# Side Chains at the Interface of a FAM136A Minibinder

Our starting design was a helical minibinder of 87 residues, which laid its second and third helices along the helices of the human protein FAM136A. Every structure here was modeled, and every effect on binding is an estimate that no experiment has tested.

Target sequence: AELQQLRVQEAVESMVKSLERENIRKMQGLMFRCSASCCEDSQASMKQVHQCIERCHVPLAQAQALVTSELEKFQDRLARCTMHCNDKAKDSIDAGSKELQVKQQLDSCVTKCVDDHMHLIPTMTKKMKEALLSIGK

Starting sequence: MEEKLEEIKELAKEGTLESILKMQEVFSEAAENITGARFEVGDDDDLSKKELIEKEDEIRDYHEIFQEMRRIWRQAREEFLEELINH

Co-folded model of the target and the binder:
Amino acid sequence: AELQQLRVQEAVESMVKSLERENIRKMQGLMFRCSASCCEDSQASMKQVHQCIERCHVPLAQAQALVTSELEKFQDRLARCTMHCNDKAKDSIDAGSKELQVKQQLDSCVTKCVDDHMHLIPTMTKKMKEALLSIGK
Amino acid sequence: MEEKLEEIKELAKEGTLESILKMQEVFSEAAENITGARFEVGDDDDLSKKELIEKEDEIRDYHEIFQEMRRIWRQAREEFLEELINH
């Protein structure tokens, strides 16, 4: 049980670190350079400079929101999988199954949920990296 | 889990990118709790049927709260992006 939590936590952290290092950080650098350019126009009002800088932040905000949204979908999908496992365990209890058998079935079911979803992470990561590259074009 | 839900509700009121990213952290912790929420299996343990039923009810309650957190977080993200794009 605790091992499965650690497996998911580690895999998600690794994915997020990869996306930040390879994609988000580059976009952050572009945002800062864009913002600096806004400050170079001596004819711009204070309001115009502020608005220029706000527009420079849009791609980075969109990128972070995209990663957040995909994480939400992944966590929800995994949670639904484990909820199904718990429903099956309740059915087994109601049918008179022995406690140890129910615990073993539940643990096996949750382990399979985690294994299946962890196998999706490489594809999910690739999809997110492709979507992140399209932001700001 | 209820404490995490209240934290999500408070963060949703802020409407900033920082608050949305903080909500991600809270949500991920809740998701990890659901993944780990089950009875332990061990040679030395002999959990009763009553304990199994109570654990299943607890997990169901966690999932209900988790879905509410998901709904609030999603709405906050959508509202934030809409405001950012529309200025």

At one end, binder leucines rested on the target between Val58 and Ala65. In the middle, binder arginines paired with target Glu72 and Asp76, and at the other end helix 3 lay against target Ile93. Each variant was made from the best design so far, the parent sequence.

## 1. Leu47→Glu

Leu47, in a binder loop, only grazed target Glu99 and Lys103. With glutamate there, computed binding went down. No reliable pose emerged, though repulsion from target Glu99 is a possible cause.

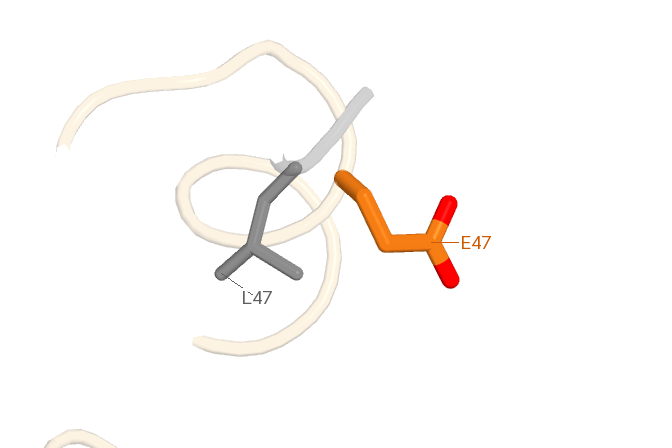
Leu47→Glu, old binder overlaid on the new pose, with the old side chain gray, the new one orange and no target residue (blue elsewhere) in range. The close-ups each come from a single predicted structure, whose polar contacts are dashed; the text counts only contacts that most of the models share.

## 2. Lys49→Tyr

On helix 3, Lys49 touched target Ile93 and Glu99 and hydrogen-bonded to the backbone of that isoleucine. The calculation disfavored tyrosine. The binder's placement became uncertain, perhaps because a rigid ring could not reproduce lysine's flexible reach.

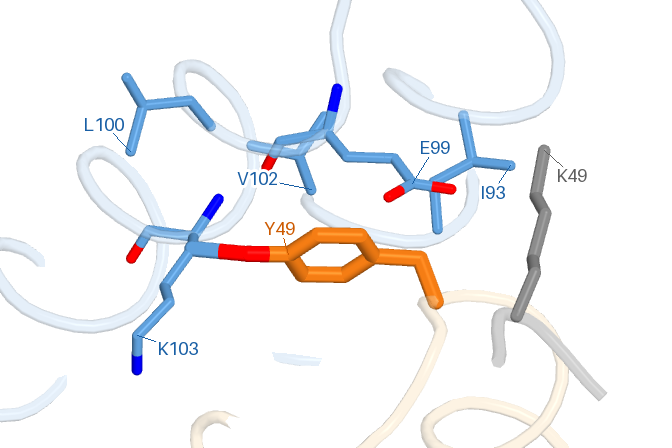
Lys49→Tyr in overlay, with target Ile93, Glu99, Val102 and Lys103.

## 3. Thr35→Leu/Arg60→Glu/Arg77→Met

Thr35, on helix 2, brushed target Gln5 and Leu78. On helix 3, Arg60 lay against target Met83, while Arg77 touched target Thr68 and Ser69 and formed a salt bridge with Glu72. Computed binding fell. There was no dependable pose; losing the bridge may have mattered, but the three changes cannot be separated.

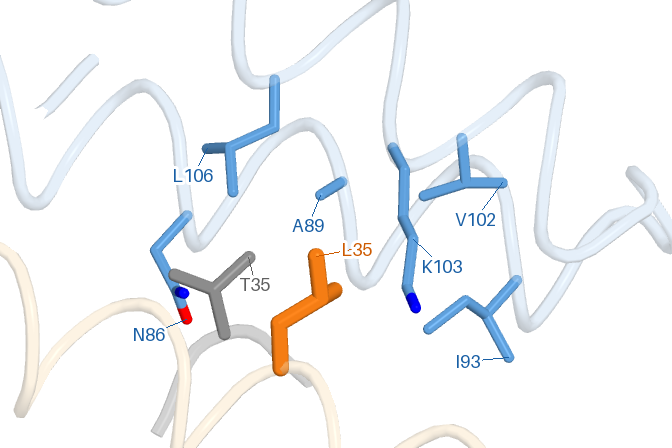
Thr35→Leu, old binder overlaid on the new pose, with target Asn86, Ala89, Ile93 and Leu106.

## 4. Arg60→Ile

Here Arg60 changed alone. Besides resting on target Met83, it sat near the like charge of target Lys90. Isoleucine was disfavored by the calculation, and the pose was unresolved. Any relief from repulsion apparently failed to repay the loss of arginine's length or polar tip.

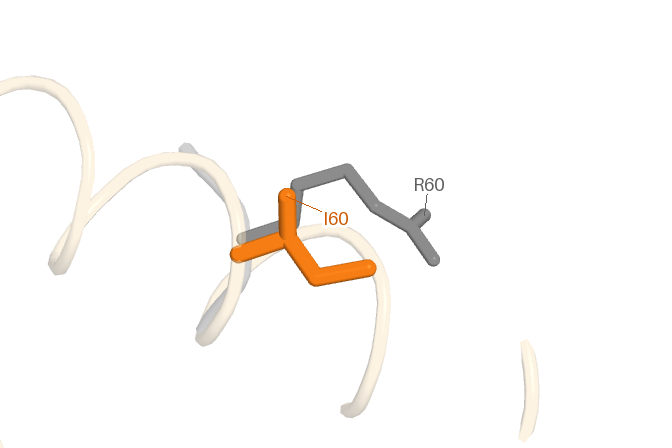
Arg60→Ile in overlay, with no target residue in drawing range.

## 5. Phe27→His/Ala31→Tyr/His87→Arg

On helix 2, Phe27 covered target Glu72 and Gln75, and binder Ala31 met the same glutamine. The binder's terminal His87 skimmed target Glu54. Together the changes lowered computed binding. With no trustworthy pose, crowding by the tyrosine and weaker packing by the histidine remained guesses.

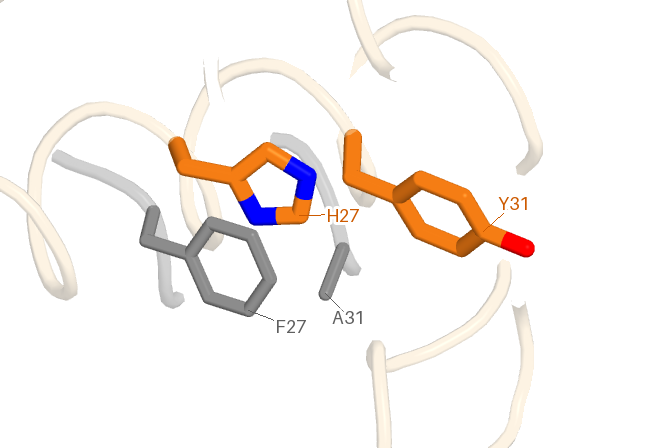
Phe27→His/Ala31→Tyr in overlay, with no target residue near enough to draw.

## 6. Leu21→His/Ser48→Asn

Leu21, on helix 2, leaned on target Gln64, and the loop residue Ser48 scarcely reached target Glu99. The calculation disfavored this pair and could not place the binder reliably. Losing leucine's nonpolar surface was a plausible cost, though it was not tested alone.

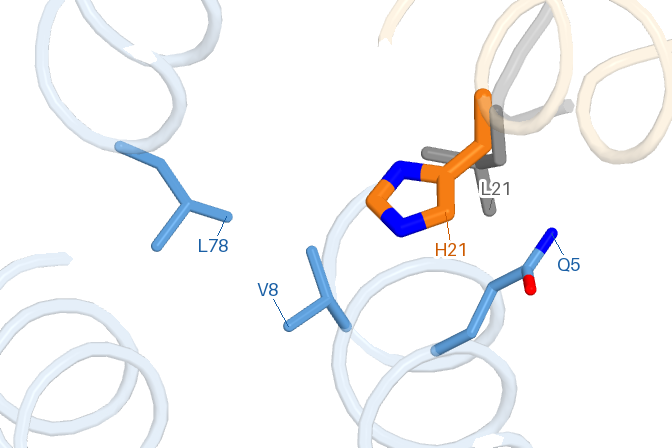
Leu21→His, old binder overlaid on the new pose, with target Gln5, Val8 and Leu78.

## 7. Gln67→Lys

Midway along helix 3, Gln67 hydrogen-bonded to target Asp76. Computed binding dropped with lysine, and the starting design remained the parent sequence. The new contacts were uncertain, but target Arg80 lay one turn from that aspartate, so a neutral amide may suit this mixed patch better than a positive charge.

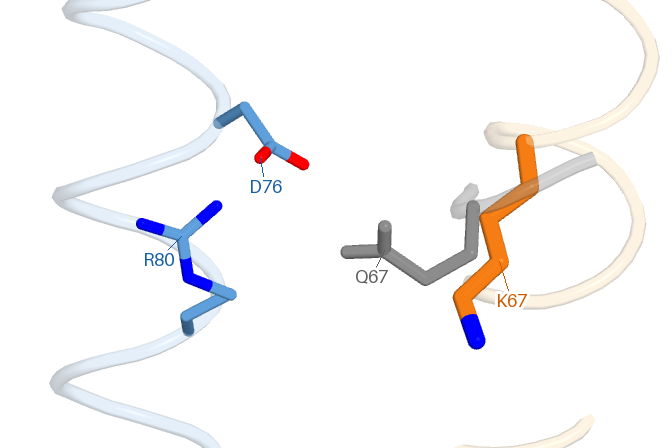
Gln67→Lys beside target Asp76 and Arg80.

## 8. Gly42→Ile/Leu52→Phe

Gly42, on helix 2, had no steady contact with the target, and Leu52, on helix 3, touched only target Ile93. Computed binding went up, and this variant became the parent sequence.

Ile42 now packed against target Leu106 and Asp107, while Phe52 spread across target Ala89, Ile93, Val102 and Leu106. Nearby, binder Arg38 gained a hydrogen bond to target Asn86, and the backbone of binder Asp44 gained one to target Lys103, although binder Gln24 lost its bond to target Thr68. The larger side chains probably helped by burying a mostly hydrophobic patch from two helices at once. The credit belongs to the pair.

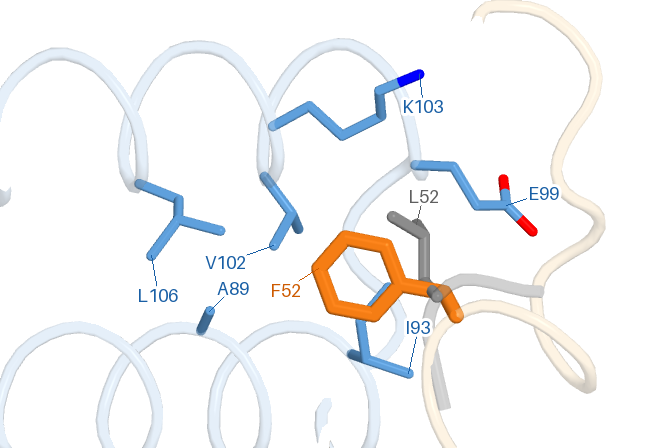
Leu52→Phe among target Ala89, Ile93, Val102 and Leu106.

## 9. Gly36→Gln/Ser48→Glu/Arg70→His

Binder Gly36 and Ser48 lightly touched target Gln5 and Glu99, respectively. Arg70, on helix 3, bridged target Glu72 and Asp76, close to the like charge of target Arg80. Computed binding stayed about level, and the parent sequence was kept.

In an altered pose, His70 lay on target Gln75, Asp76 and Ala79, while the other new residues made no lasting contact. Fresh packing and less repulsion may have offset the lost salt bridges.

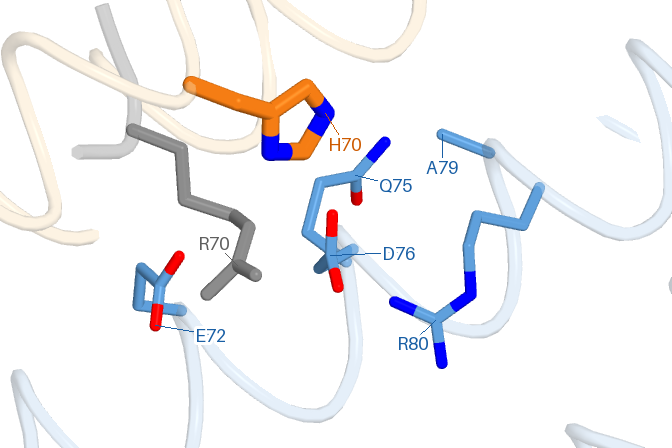
Arg70→His with target Glu72, Gln75, Asp76, Ala79 and Arg80.

## 10. Trp73→His

Trp73, on helix 3, lay across target Thr68 and Glu72. Histidine sent computed binding sharply down. No convincing pose remained, so we can only infer that a small polar ring was a poor substitute for nonpolar surface here.

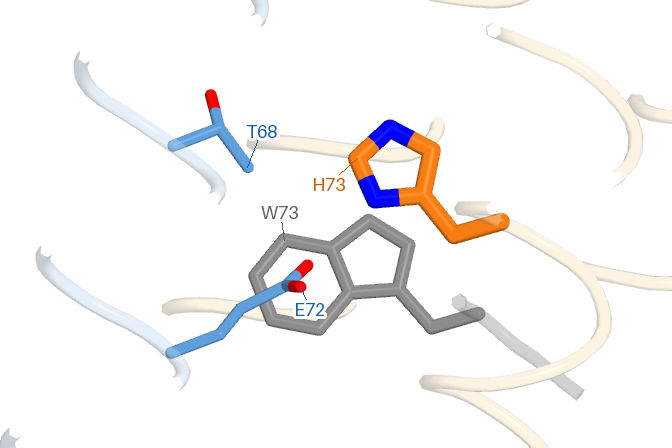
Trp73→His beside target Thr68 and Glu72.

## 11. His63→Tyr

His63, also on helix 3, sat on target Ala79 and Met83. The calculation was essentially indifferent to tyrosine, which was not carried forward. Tyr63 kept both contacts and added target Arg80. Elsewhere, hydrogen bonds to target Gln9 and Gln75 appeared as others to Asn86 and Ile93 disappeared, which suggests an even trade.

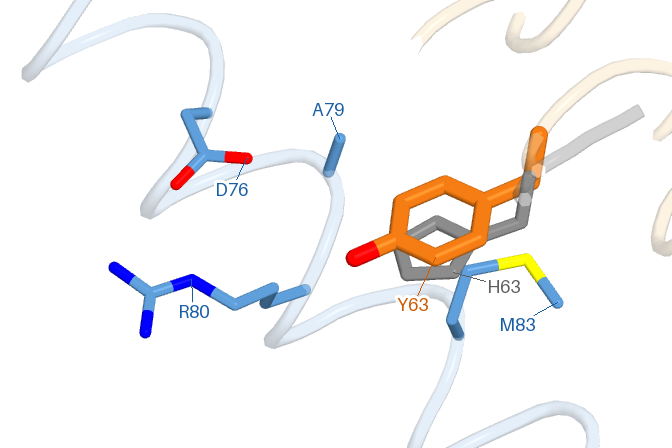
His63→Tyr with target Asp76, Ala79, Arg80 and Met83.

## 12. Glu32→Tyr/Asp43→Phe/Arg77→Ile

On helix 2, Glu32 grazed target Gln5 and Gln9, and Asp43 grazed target Ala1 and Glu2. Binder Arg77 touched target Ala65 and Ser69 and paired with Glu72. This variant was strongly disfavored by the calculation. Its pose was unreliable; the missing salt bridge, the added aromatic bulk or both could have been responsible.

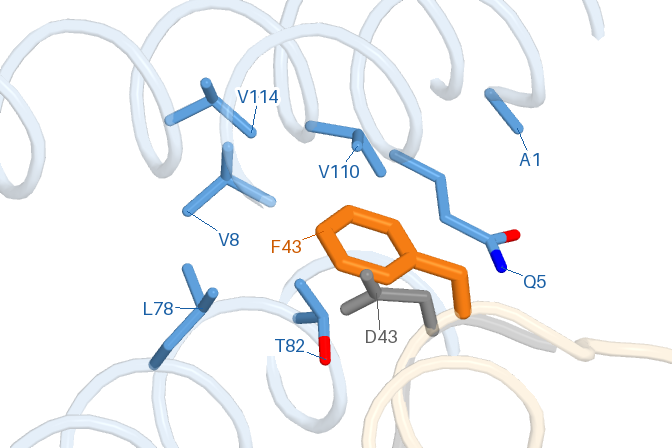
Asp43→Phe in overlay, with target Ala1, Gln5, Leu78 and Val110.

## 13. Gln24→Glu/Arg77→Asn

Gln24, on helix 2, rested on target Thr68, and binder Arg77 held its bridge to target Glu72. Computed binding declined, with no clear pose to inspect. Both changes made the binder more negative near an acidic stretch of the target, a likely source of repulsion.

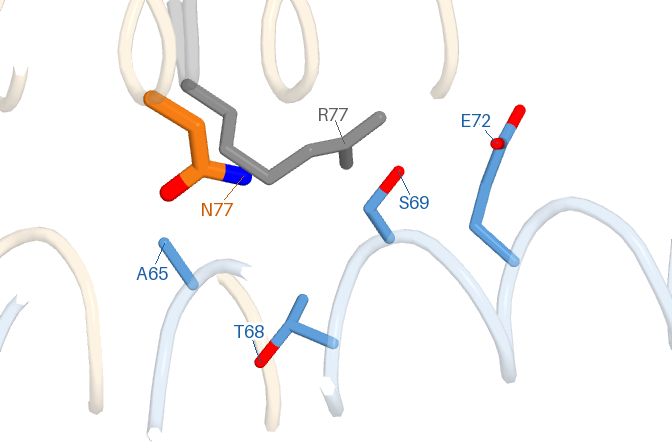
Arg77→Asn with target Ala65, Thr68, Ser69 and Glu72.

## 14. Ile59→Glu/Phe66→His

These helix 3 residues made only glancing contacts, Ile59 with target Met83 and Asn86, and Phe66 with target Gln75 and Ala79. Computed binding fell steeply, leaving the pose undefined. Such light contacts do not explain the size of the loss; perhaps these hydrophobic residues supported the binder's own fold.

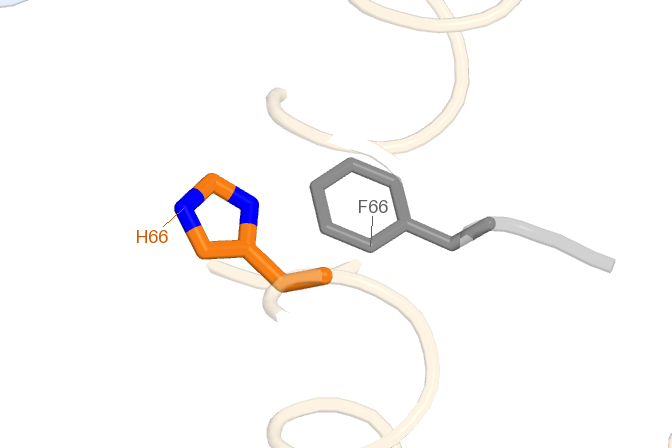
Phe66→His in overlay, with no target residue within drawing distance.

## 15. Thr35→Tyr/Arg60→Met

In the parent sequence, Thr35 packed against target Gln5, while Arg60 lay on target Met83 and now bridged to Asp87, still near Lys90. The calculation disfavored the combination.

Tyr35 reached target Leu78 and Ala79 and hydrogen-bonded to the backbone of Gln75. Met60 kept the contact with target Met83 but gave up the salt bridge, and binder Arg38 shifted off target Asn86 and Val110. Those losses may have outweighed the new contacts.

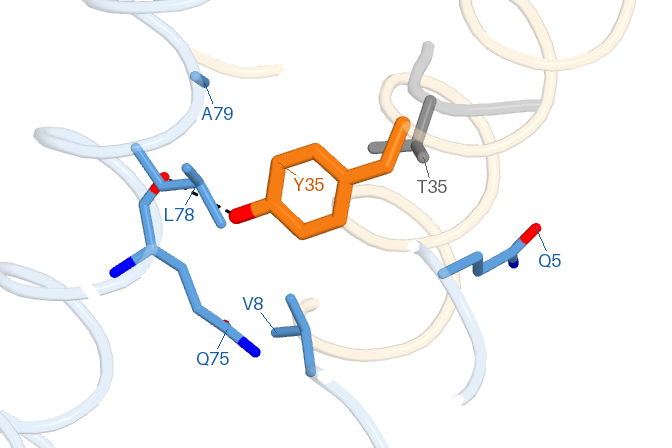
Thr35→Tyr among target Gln5, Val8, Gln75, Leu78 and Ala79.

## 16. Arg38→Ile/Glu56→Leu/Ile85→Glu

Arg38, on helix 2, hydrogen-bonded to target Thr82 and Asn86 and touched Val110. On helix 3, Glu56 also bonded to target Asn86, and Ile85 just reached target Gln62. Computed binding rose by a wide margin, and all three changes entered the parent sequence.

Ile38 settled on target Thr82 and Leu106, and Leu56 on target Asn86, Ala89 and Lys90, while Glu85 stayed peripheral. Binder Ile53 and Ile59 gained packing on target Lys90 and Met83, respectively. Charged groups are costly to strip of water, so aliphatic side chains may have suited the edge of this hydrophobic patch better, although no single change was isolated.

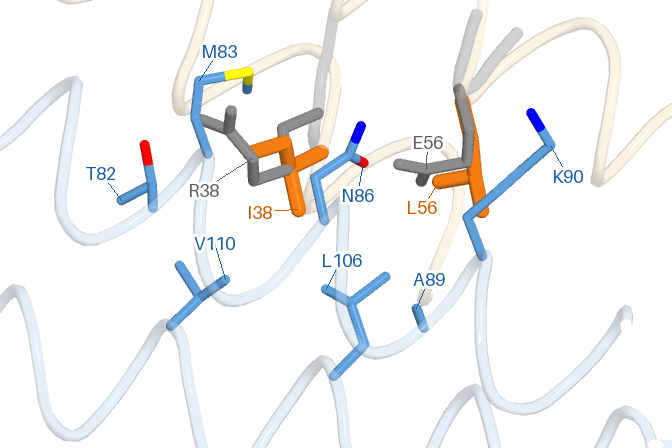
Arg38→Ile/Glu56→Leu with target Thr82, Asn86, Ala89, Lys90 and Leu106.

## 17. Trp73→Leu

Binder Trp73 still covered target Thr68 and Glu72. Leucine was favored by the calculation and joined the parent sequence.

Leu73 touched only target Glu72, but binder Gln24 now packed against target Thr68 and Glu72 and hydrogen-bonded to Gln75. Binder Arg74 lost its salt bridge to target Glu72. Since histidine had fared so badly here, smaller size alone was not enough. Leucine probably kept the site nonpolar while making room for helix 2.

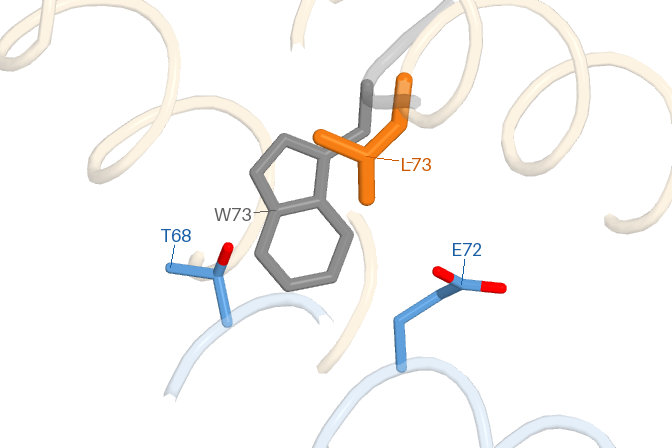
Trp73→Leu beside target Thr68 and Glu72.

## 18. Leu21→Lys/Leu81→Arg/Leu84→Ile

These binder leucines shared one end of the interface: Leu21 on target Gln64, Leu81 on target Ala65, and Leu84 on target Val58 and Ala61. Computed binding slipped slightly, so the parent sequence stood.

Lys21 only brushed the target, Arg81 found no steady partner, and Ile84 moved to target Gln62. Reduced nonpolar packing and lost hydrogen bonds to target Gln75 were the likely costs, perhaps softened by the restored bridge from binder Arg74 to target Glu72.

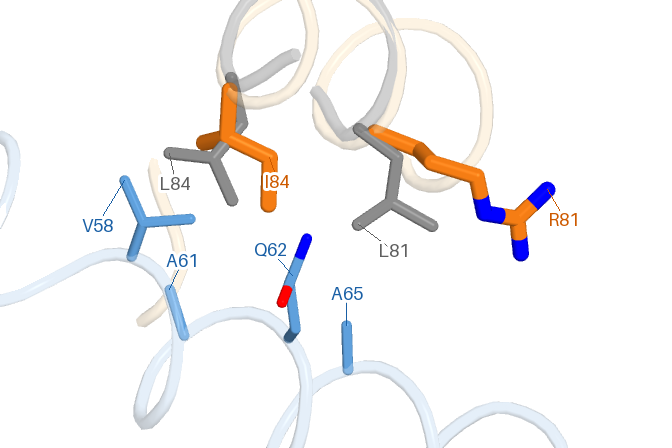
Leu81→Arg/Leu84→Ile with target Val58, Ala61, Gln62 and Ala65.

## What the target wants

The best design was variant 17, carrying Arg38→Ile/Gly42→Ile/Leu52→Phe/Glu56→Leu/Trp73→Leu/Ile85→Glu. Its computed binding was far above that of the start, and its interface was predicted with confidence.

Final sequence: MEEKLEEIKELAKEGTLESILKMQEVFSEAAENITGAIFEVIDDDDLSKKEFIEKLDEIRDYHEIFQEMRRILRQAREEFLEELENH

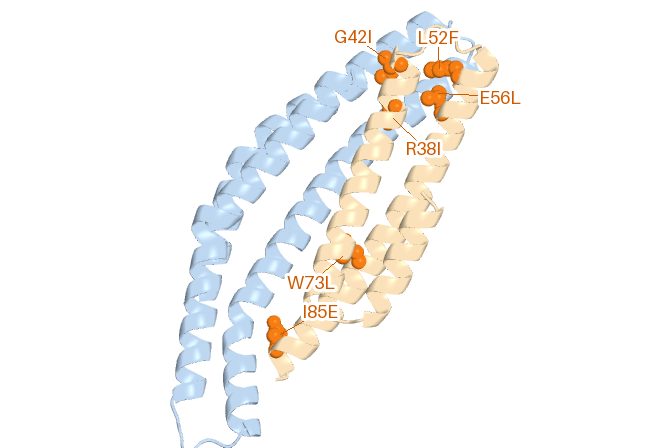
The final complex, with the target pale blue, the binder pale orange and side chains that differ from the start as orange spheres.

The predictions favored hydrophobic side chains at binder positions 38, 42, 52 and 56, together covering the target around Thr82, Ala89, Ile93, Val102 and Leu106, with binder Lys49 at the rim. Across the polar middle, the favored design kept Arg60 opposite target Asp87, a neutral Gln67 between target Asp76 and Arg80, and Arg70 and Arg77 at target Glu72. Every variant lacking Arg60 or Arg77 was disfavored, although Arg77 never changed alone, whereas positions 63 and 70 tolerated the substitutes tried.

At binder position 73, the predictions preferred leucine to tryptophan, and histidine fared far worse. With less certainty, because the changes came in groups, they favored keeping binder Ile59 and Phe66 nonpolar and retaining leucines at 21, 81 and 84. The things to avoid were polar or charged replacements at these hydrophobic positions, and added negative charge facing target Glu72 or, from binder position 47, target Glu99.